Reading a Nanobody Interface, One Mutation at a Time

The target is a bacterial 16S rRNA (uracil(1498)-N(3))-methyltransferase, an enzyme that methylates ribosomal RNA. The binder is a nanobody of 125 residues. Every structure and every effect described here is computed: the effects rest on how a structure prediction model scores the interface, and no experiment has confirmed them. Each variant is made from the working design, the best so far, and its mutations are carried forward only if binding is predicted to improve.

Target sequence: MDNTGKIYKAQVMEINKKEISGTVMNIIEKPDAPKYQINLCMALLKKDKFEWVLEKACELGVSEITPIITKHCVKKIDKISERWHKIVREASEQCGRTTLPKINNIVAFKEAMKKYSPGIICYANGQKSINEIELPKVINLYVGPEGDFTDEEISLASQNKIEPVNLGSNILRAETAAIAAMAILNI
Starting binder sequence: QVQLVESGGGSVQAGGSLRLSCAASGSISSIMTMGWFRQAPGKEREGVAALITPVNFSYYADSVKGRFTVSLDNAKNTVYLQMNSLKPEDTALYYCAAHDDITSRFLRGGRGLYWGQGTQVTVSA

Predicted complex (target, then binder):
Amino acid sequence: MDNTGKIYKAQVMEINKKEISGTVMNIIEKPDAPKYQINLCMALLKKDKFEWVLEKACELGVSEITPIITKHCVKKIDKISERWHKIVREASEQCGRTTLPKINNIVAFKEAMKKYSPGIICYANGQKSINEIELPKVINLYVGPEGDFTDEEISLASQNKIEPVNLGSNILRAETAAIAAMAILNI
Amino acid sequence: QVQLVESGGGSVQAGGSLRLSCAASGSISSIMTMGWFRQAPGKEREGVAALITPVNFSYYADSVKGRFTVSLDNAKNTVYLQMNSLKPEDTALYYCAAHDDITSRFLRGGRGLYWGQGTQVTVSA
Repeated sequence: MDNTGKIYKAQVMEINKKEISGTVMNIIEKPDAPKYQINLCMALLKKDKFEWVLEKACELGVSEITPIITKHCVKKIDKISERWHKIVREASEQCGRTTLPKINNIVAFKEAMKKYSPGIICYANGQKSINEIELPKVINLYVGPEGDFTDEEISLASQNKIEPVNLGSNILRAETAAIAAMAILNI
Repeated sequence: QVQLVESGGGSVQAGGSLRLSCAASGSISSIMTMGWFRQAPGKEREGVAALITPVNFSYYADSVKGRFTVSLDNAKNTVYLQMNSLKPEDTALYYCAAHDDITSRFLRGGRGLYWGQGTQVTVSA
């Protein structure tokens, strides 16, 4: 069972046609294991942007998604949506993932800092580029709302082994920053 | 609809350099990844270099790391491939490609890519 676990994952990822997986044991294919186990700590976003990030997180192999409430979040909710679970399920099926990413409870930024470390926090004024740092295999990736993180939030992150990084010199929409960071880490 | 037009191919001696250009037009605001593929005679098309355009992040096939550089001129909507220290093994038809999504799989090819028609690069021993 454990020796064939990766074989099952490869077969499931290849099946987008809703085929029966009964032939998995006849195919020895190794799925591309993600380089990192990522918990995406994503600030709540306006409209459908957050849902787009959920969909892309599935496609980019993220292990967990933790919605966070930050100072500059416009949208405030205190419970995850059943719609978010549906989006994650459908996106995972479409991209052939063998396991669903876990959607954690919504947490405030300060509590996230205590619970989800170490990692990196995307910040336009970060001194290091995301590709200049060495990371452990299990990391927490923090991405802010449309208004970015405050200086106080960045200071708190640094105190909790969450290093500020930039994604280049361009001003990015929040969802673009999330997707780009996930893609870079999955290369 | 996106149109990609390559130029800059040609013949060069081993150790030389060439710069390929790929001008993009059409619905280019939707493009999030651009890059280059090549196909040598008798071989499968392979990814060479990719650029995630919003973050100007580039990555390369192992065979070209340190020799090739991909870059983007946003004002001209043109991606470049600077090829240095060319080897006979670099002889191929080079294609520009683009994708609407940010993806970590760009160099693997697949569906959803826009393709140029290609430009020939020939490297003599």

Both chains are numbered sequentially from their first residue, so binder numbers may differ from antibody schemes. The starting design sits on the target with its second and third binding loops, CDR2 and CDR3. In CDR2, Pro54 makes a backbone hydrogen bond to target Asn170 and packs on Thr176, Val55 packs on Leu167, Leu172 and Ala180, Phe57 on Asn131, Ile184 and Ile187, and Tyr59 on Ile187. In CDR3, Asp101 forms a salt bridge with target Lys56 but lies near the like-charged Glu59, Ile102 packs on Ile179 and Ala180, Ser104 hydrogen-bonds to Asn186 and packs on it and Ile187, and Arg108 pairs with Asp32.

1. Does the variant with glutamine in place of Thr33, in CDR1, bind better or worse than the working design? Worse; binding is predicted to drop. Neither side chain has a steady contact with the target, but the modelled pose shifts. Binder Ile52 gains packing on Ala183 and Ile184, and Thr103 on Glu59, while Pro54 loses Thr176, Asp101 its salt bridge with Lys56, and Ser104 its hydrogen bond to Asn186. The lost polar and charged contacts probably outweigh the gains.

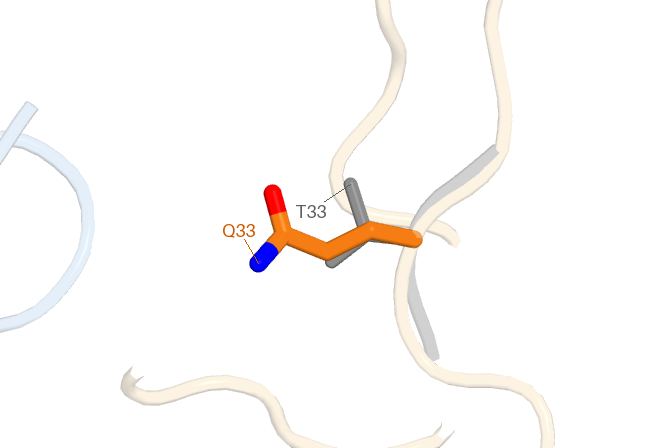
Glutamine in place of Thr33, with the old side chain gray, the new one orange and target residues blue in every close-up; the old binder is laid onto the new pose, and no target residue is close enough to be drawn. Here and below, any dashes link polar atoms that lie close in one sampled model; some don't hold up in repeat predictions, and the text doesn't count them.

2. Would arginine in place of Ile52 together with isoleucine in place of Phe57, both in CDR2, damage the interface? Yes, binding likely suffers badly. Ile52 lightly touches target Ala183, Ile184 and Ile187, and Phe57 packs on Asn131, Ile184 and Ile187. The model finds no placement it trusts for either replacement. A charged arginine probably suits this oily patch poorly, but the pair was made together, so the blame can't be divided.

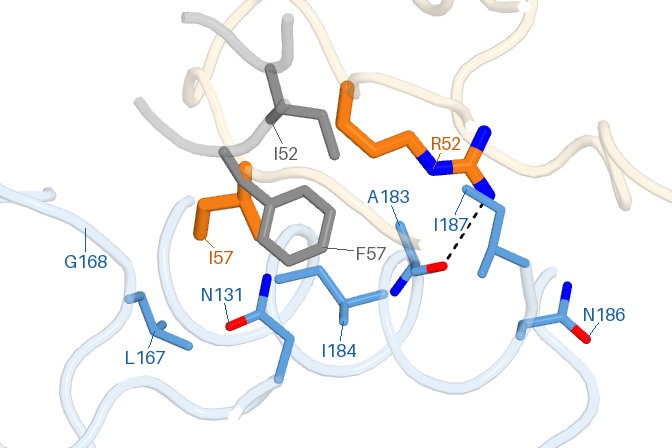
Arginine in place of Ile52 and isoleucine in place of Phe57, near target Asn131, Leu167, Gly168, Ala183, Ile184, Asn186 and Ile187.

3. Is the variant with asparagine in place of Ser104, in CDR3, expected to keep, gain or lose binding? Likely to keep it, at about the same level, so the working design is unchanged. Ser104 hydrogen-bonds to target Asn186 and packs on Asn186 and Ile187. The asparagine side chain hydrogen-bonds to the backbone of Ala183 and Asn186 and packs on Ala183 and Ile187. One small polar residue seems to stand in for another.

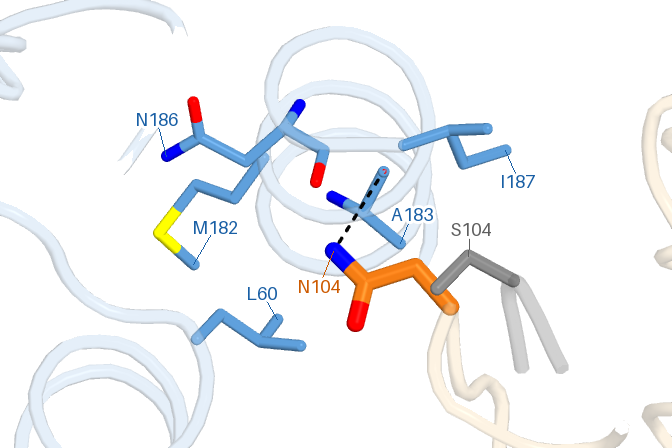
Asparagine in place of Ser104, near target Leu60, Met182, Ala183, Asn186 and Ile187.

4. Does the variant with leucine in place of Ile52 and glutamate in place of Ile102 bind better or worse? Far worse, by prediction. Ile52 only grazes Ala183, Ile184 and Ile187, whereas Ile102, in CDR3, packs on target Ile179 and Ala180. Neither new side chain gets a reliable placement. Putting a negative charge against nonpolar residues is a likely cause, though the leucine change came with it and isn't tested alone.

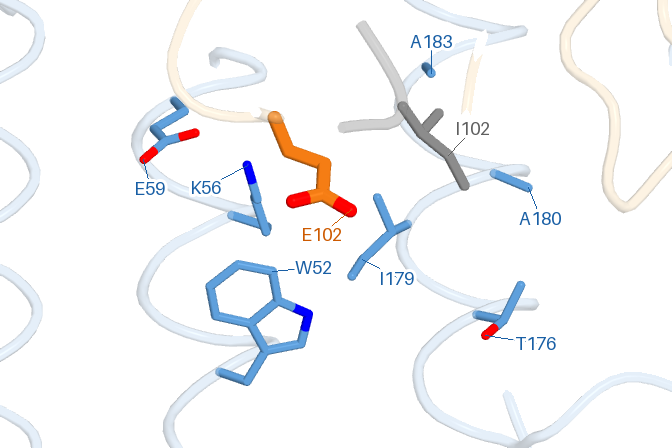
Glutamate in place of Ile102, the variant laid onto the earlier design's pose, near target Trp52, Lys56, Glu59, Thr176, Ile179, Ala180 and Ala183.

5. Would isoleucine in place of Thr103, in CDR3, damage the interface? Yes, binding is expected to suffer severely. Thr103 makes only slight contact with target Ala183, and the model can't place the isoleucine with confidence. So light a contact doesn't explain so large a drop; the bulkier, fully nonpolar side chain may simply not be tolerated here.

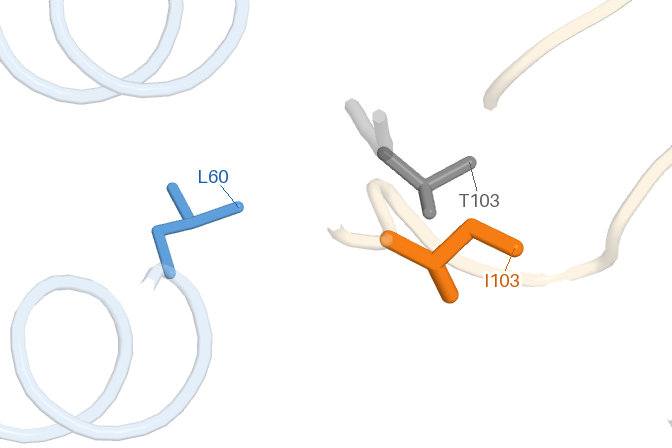
Isoleucine in place of Thr103, near target Leu60.

6. Is glycine in place of Tyr59, in CDR2, expected to keep, gain or lose binding? Likely to lose a great deal of it. Tyr59 packs on target Ile187, and glycine, having no side chain, leaves only a faint contact. The pose shifts too: Ile52 gains packing on Ala183, Ile184 and Ile187, but Pro54 loses Thr176, Asp101 its salt bridge with Lys56, and Ser104 its hydrogen bond to Asn186. The missing aromatic ring is probably what the interface can't spare.

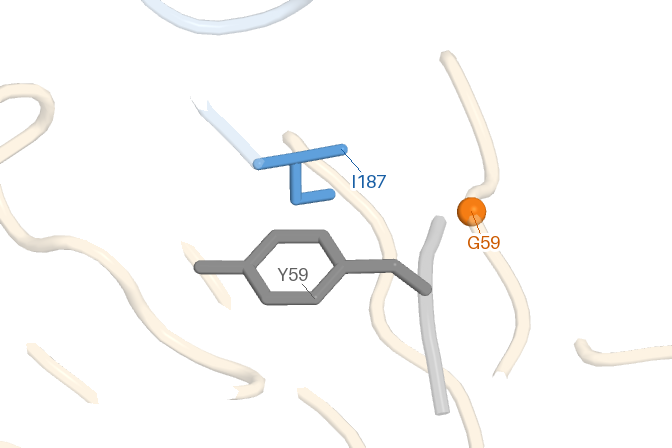
Glycine in place of Tyr59, near target Ile187.

7. Does the variant with asparagine in place of Thr53, in CDR2, bind better or worse? Far worse, the model predicts. Thr53 has just a marginal contact with target Asn170, and the asparagine has no dependable placement. Both side chains are polar and similar in size, so the contacts don't explain the size of the loss.

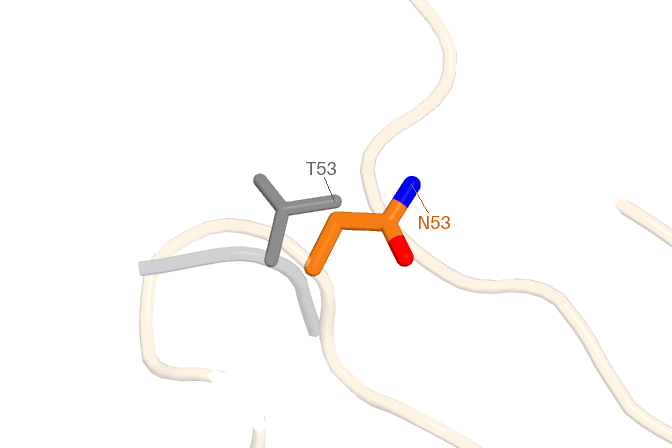
Asparagine in place of Thr53, with no target residue close enough to be drawn.

8. Would leucine in place of Val55, in CDR2, damage the interface? Yes, binding likely suffers heavily. Val55 packs on target Leu167, Leu172 and Ala180. Leucine is just as nonpolar, yet its pose is not one the model trusts. Since the chemistry barely changes, the extra size is the likelier problem, which would suggest a snug fit around valine.

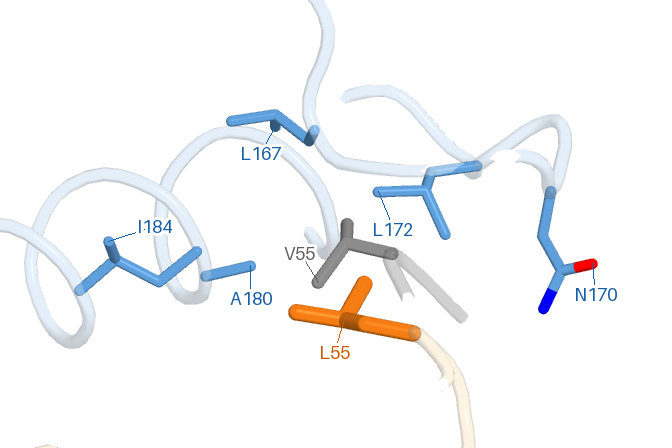
Leucine in place of Val55, near target Leu167, Asn170, Leu172, Ala180 and Ile184.

9. Is proline in place of Ser104 expected to keep, gain or lose binding? Likely to gain it, so Pro104 joins the working design. The serine's hydrogen bond to target Asn186 goes, but proline packs on Leu60, Ala183, Asn186 and Ile187, a wider set than serine reaches. A nonpolar side chain probably suits these mostly nonpolar neighbors better than a small polar one.

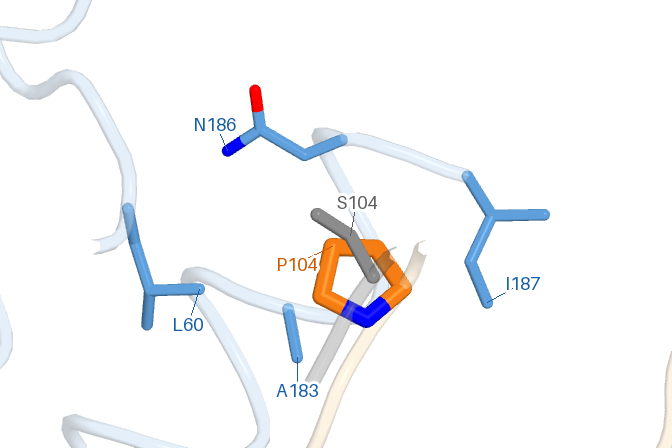
Proline in place of Ser104, near target Leu60, Ala183, Asn186 and Ile187.

10. Does the variant with valine in place of Phe57 bind better or worse? Far worse, by prediction. Phe57 packs on target Asn131, Ile184 and Ile187, and the model has no firm position for the valine. Valine is nonpolar too, so it is probably the size and aromatic ring of phenylalanine that are missed.

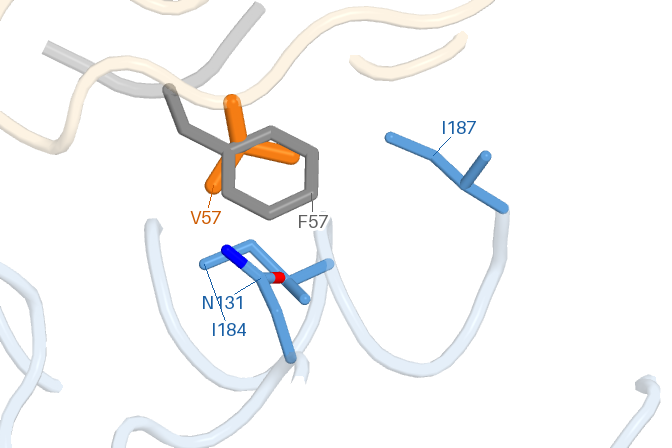
Valine in place of Phe57, near target Asn131, Ile184 and Ile187.

11. Would serine in place of Phe57 damage the interface? Yes, a large loss of binding is expected. The same packing on target Asn131, Ile184 and Ile187 is at stake, and again the replacement is not confidently placed. Serine is small and polar, so it likely can't fill the space or cover the two isoleucines.

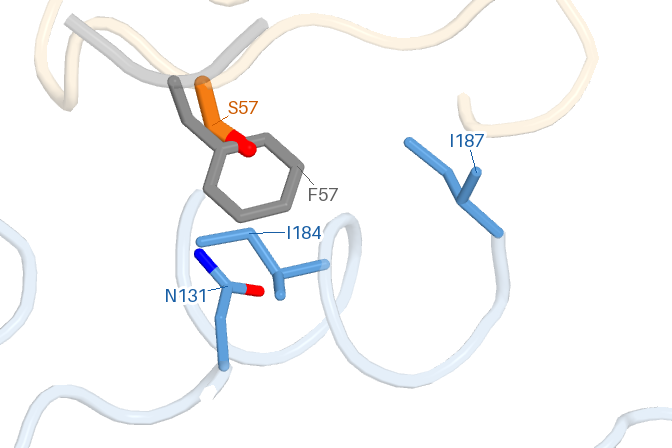
Serine in place of Phe57, near target Asn131, Ile184 and Ile187.

12. Is glycine in place of Asp101, in CDR3, expected to keep, gain or lose binding? Likely to lose some. Asp101 forms a salt bridge with target Lys56 while sitting near the like-charged Glu59. Glycine removes both the attraction and the repulsion and has no steady contact of its own. As the net effect is a loss, the pairing with Lys56 probably matters more.

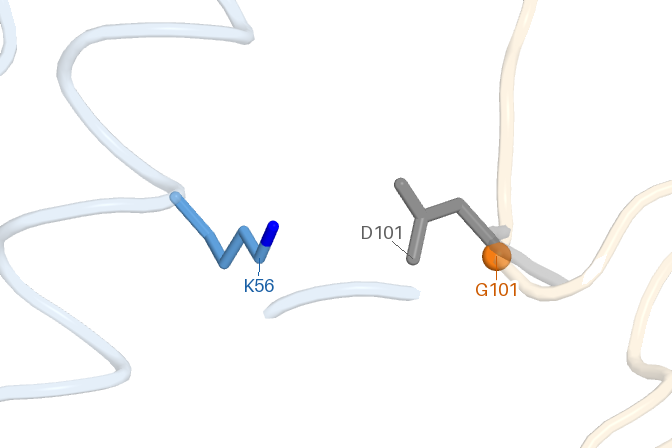
Glycine in place of Asp101, near target Lys56.

13. Does the variant with glutamate in place of Asp100, in CDR3, bind better or worse? Better; binding is predicted to improve, and Glu100 is carried forward. Neither side chain holds a steady contact with the target. The negative charge is kept on a slightly longer side chain, but the contacts don't show why that helps.

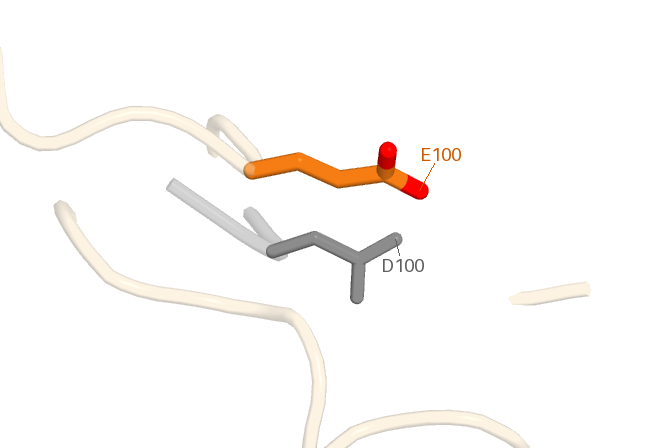
Glutamate in place of Asp100, with no target residue close enough to be drawn.

14. Would tyrosine in place of Asp101 damage the interface? Yes, binding likely suffers greatly. Asp101 has its salt bridge with target Lys56; the tyrosine packs instead on Ser21, Gly22 and Val24, in a shifted pose. Tyrosine carries no negative charge to pair with the lysine, and its new packing apparently doesn't make up for that.

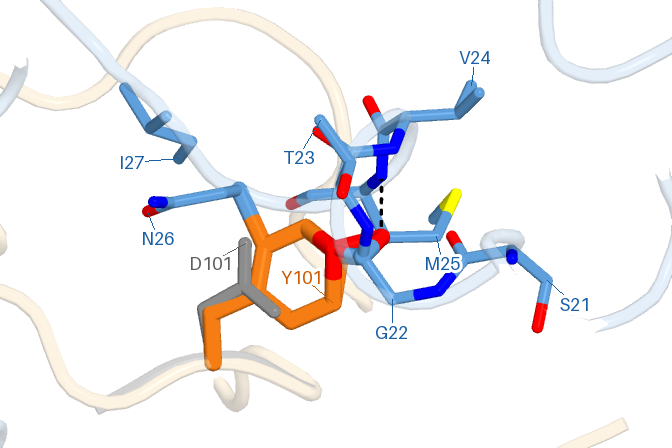
Tyrosine in place of Asp101, the old binder laid onto the new pose, near target Ser21, Gly22, Thr23, Val24, Met25, Asn26 and Ile27.

15. Is the variant with tyrosine in place of Phe57 and proline in place of Ser58, both in CDR2, expected to keep, gain or lose binding? Likely to gain it, and both mutations enter the working design. Tyr57 packs on target Asn131, Ile184 and Ile187, just as Phe57 does, and position 58 has no steady contact before or after. Tyrosine keeps the aromatic ring, but the contacts don't reveal the source of the gain or which mutation brings it.

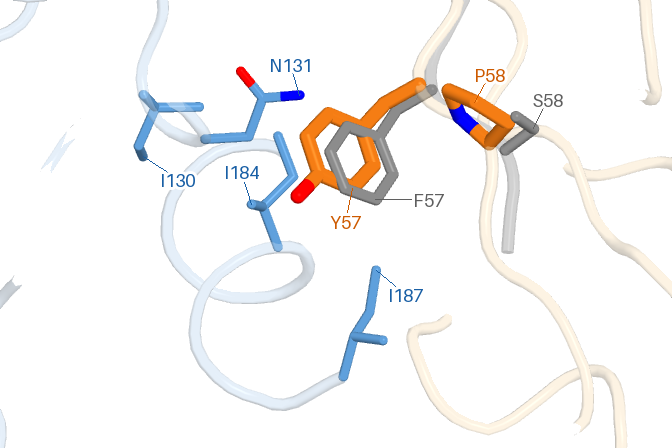
Tyrosine in place of Phe57 and proline in place of Ser58, near target Ile130, Asn131, Ile184 and Ile187.

16. Does the variant with phenylalanine in place of Tyr57 and serine in place of Pro104 bind better or worse? Worse; binding is predicted to drop. Phe57 packs on the same three target residues as Tyr57. Ser104 regains a hydrogen bond to Asn186 but loses Leu60, keeping Ala183, Asn186 and Ile187. The pose shifts, bringing Asp101 near the like-charged Glu59. The lost nonpolar packing may contribute, but the two changes can't be separated here.

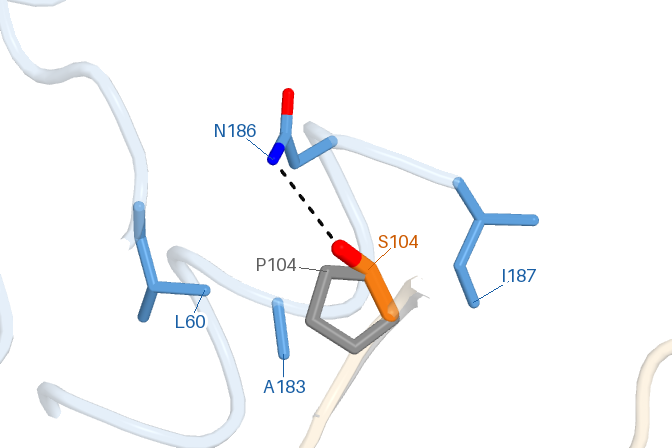
Serine in place of Pro104, the old binder laid onto the new pose, near target Leu60, Ala183, Asn186 and Ile187.

17. Would aspartate in place of Thr53 damage the interface? Yes, binding is predicted to suffer badly. In the working design Thr53 has no steady contact with the target, and the aspartate gets no trustworthy placement. Its added charge can't be the whole story, because uncharged asparagine fares just as poorly in the predictions; the contacts leave the cause open.

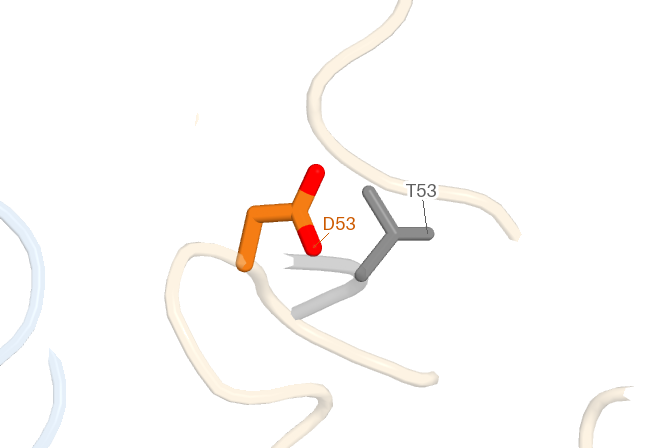
Aspartate in place of Thr53, the variant laid onto the earlier design's pose, with no target residue close enough to be drawn.

The best design overall is therefore the one carrying Tyr57, Pro58, Glu100 and Pro104. It is predicted to bind far better than the starting design, with a confidently modelled interface.

Final binder sequence: QVQLVESGGGSVQAGGSLRLSCAASGSISSIMTMGWFRQAPGKEREGVAALITPVNYPYYADSVKGRFTVSLDNAKNTVYLQMNSLKPEDTALYYCAAHEDITPRFLRGGRGLYWGQGTQVTVSA

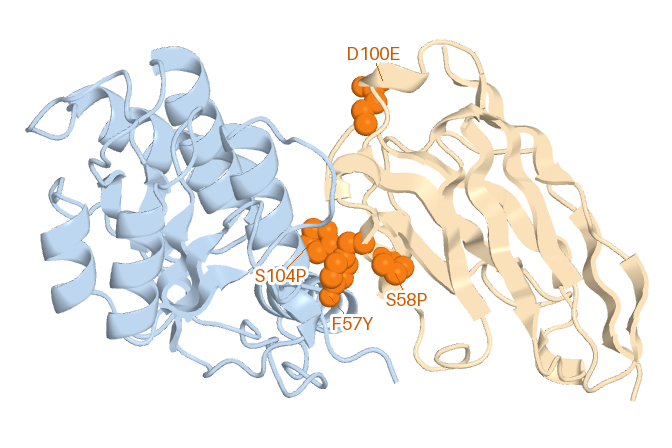
The whole final complex, with the target pale blue, the binder pale orange, and the side chains that differ from the start shown as orange spheres.

What does this target want from a binder? The predictions favor a mostly nonpolar surface from CDR2 and CDR3, anchored by one well-placed charge. Position 57 wants a large aromatic side chain against Asn131, Ile184 and Ile187; valine and serine both fall far short. Position 59 wants its tyrosine on Ile187 rather than glycine, and position 55 favors valine over the larger leucine. Position 104 favors proline, with serine and asparagine about equal behind it. Position 101 wants aspartate, to pair with Lys56. Position 102 probably wants a nonpolar side chain on Ile179 and Ala180, though glutamate was tried only alongside another mutation. Pro54 holds Asn170 and Thr176 in the final model, but no replacement tests it.

Some positions matter without much contact. Threonine is best left at 33, 53 and 103, and glutamate is favored at 100, for reasons the contacts don't show. The proline at 58 came in with Tyr57, so its own value is unknown. The things to avoid are shrinking the aromatic residues, giving up the negative charge at 101, and assuming that a residue with little contact is free to change.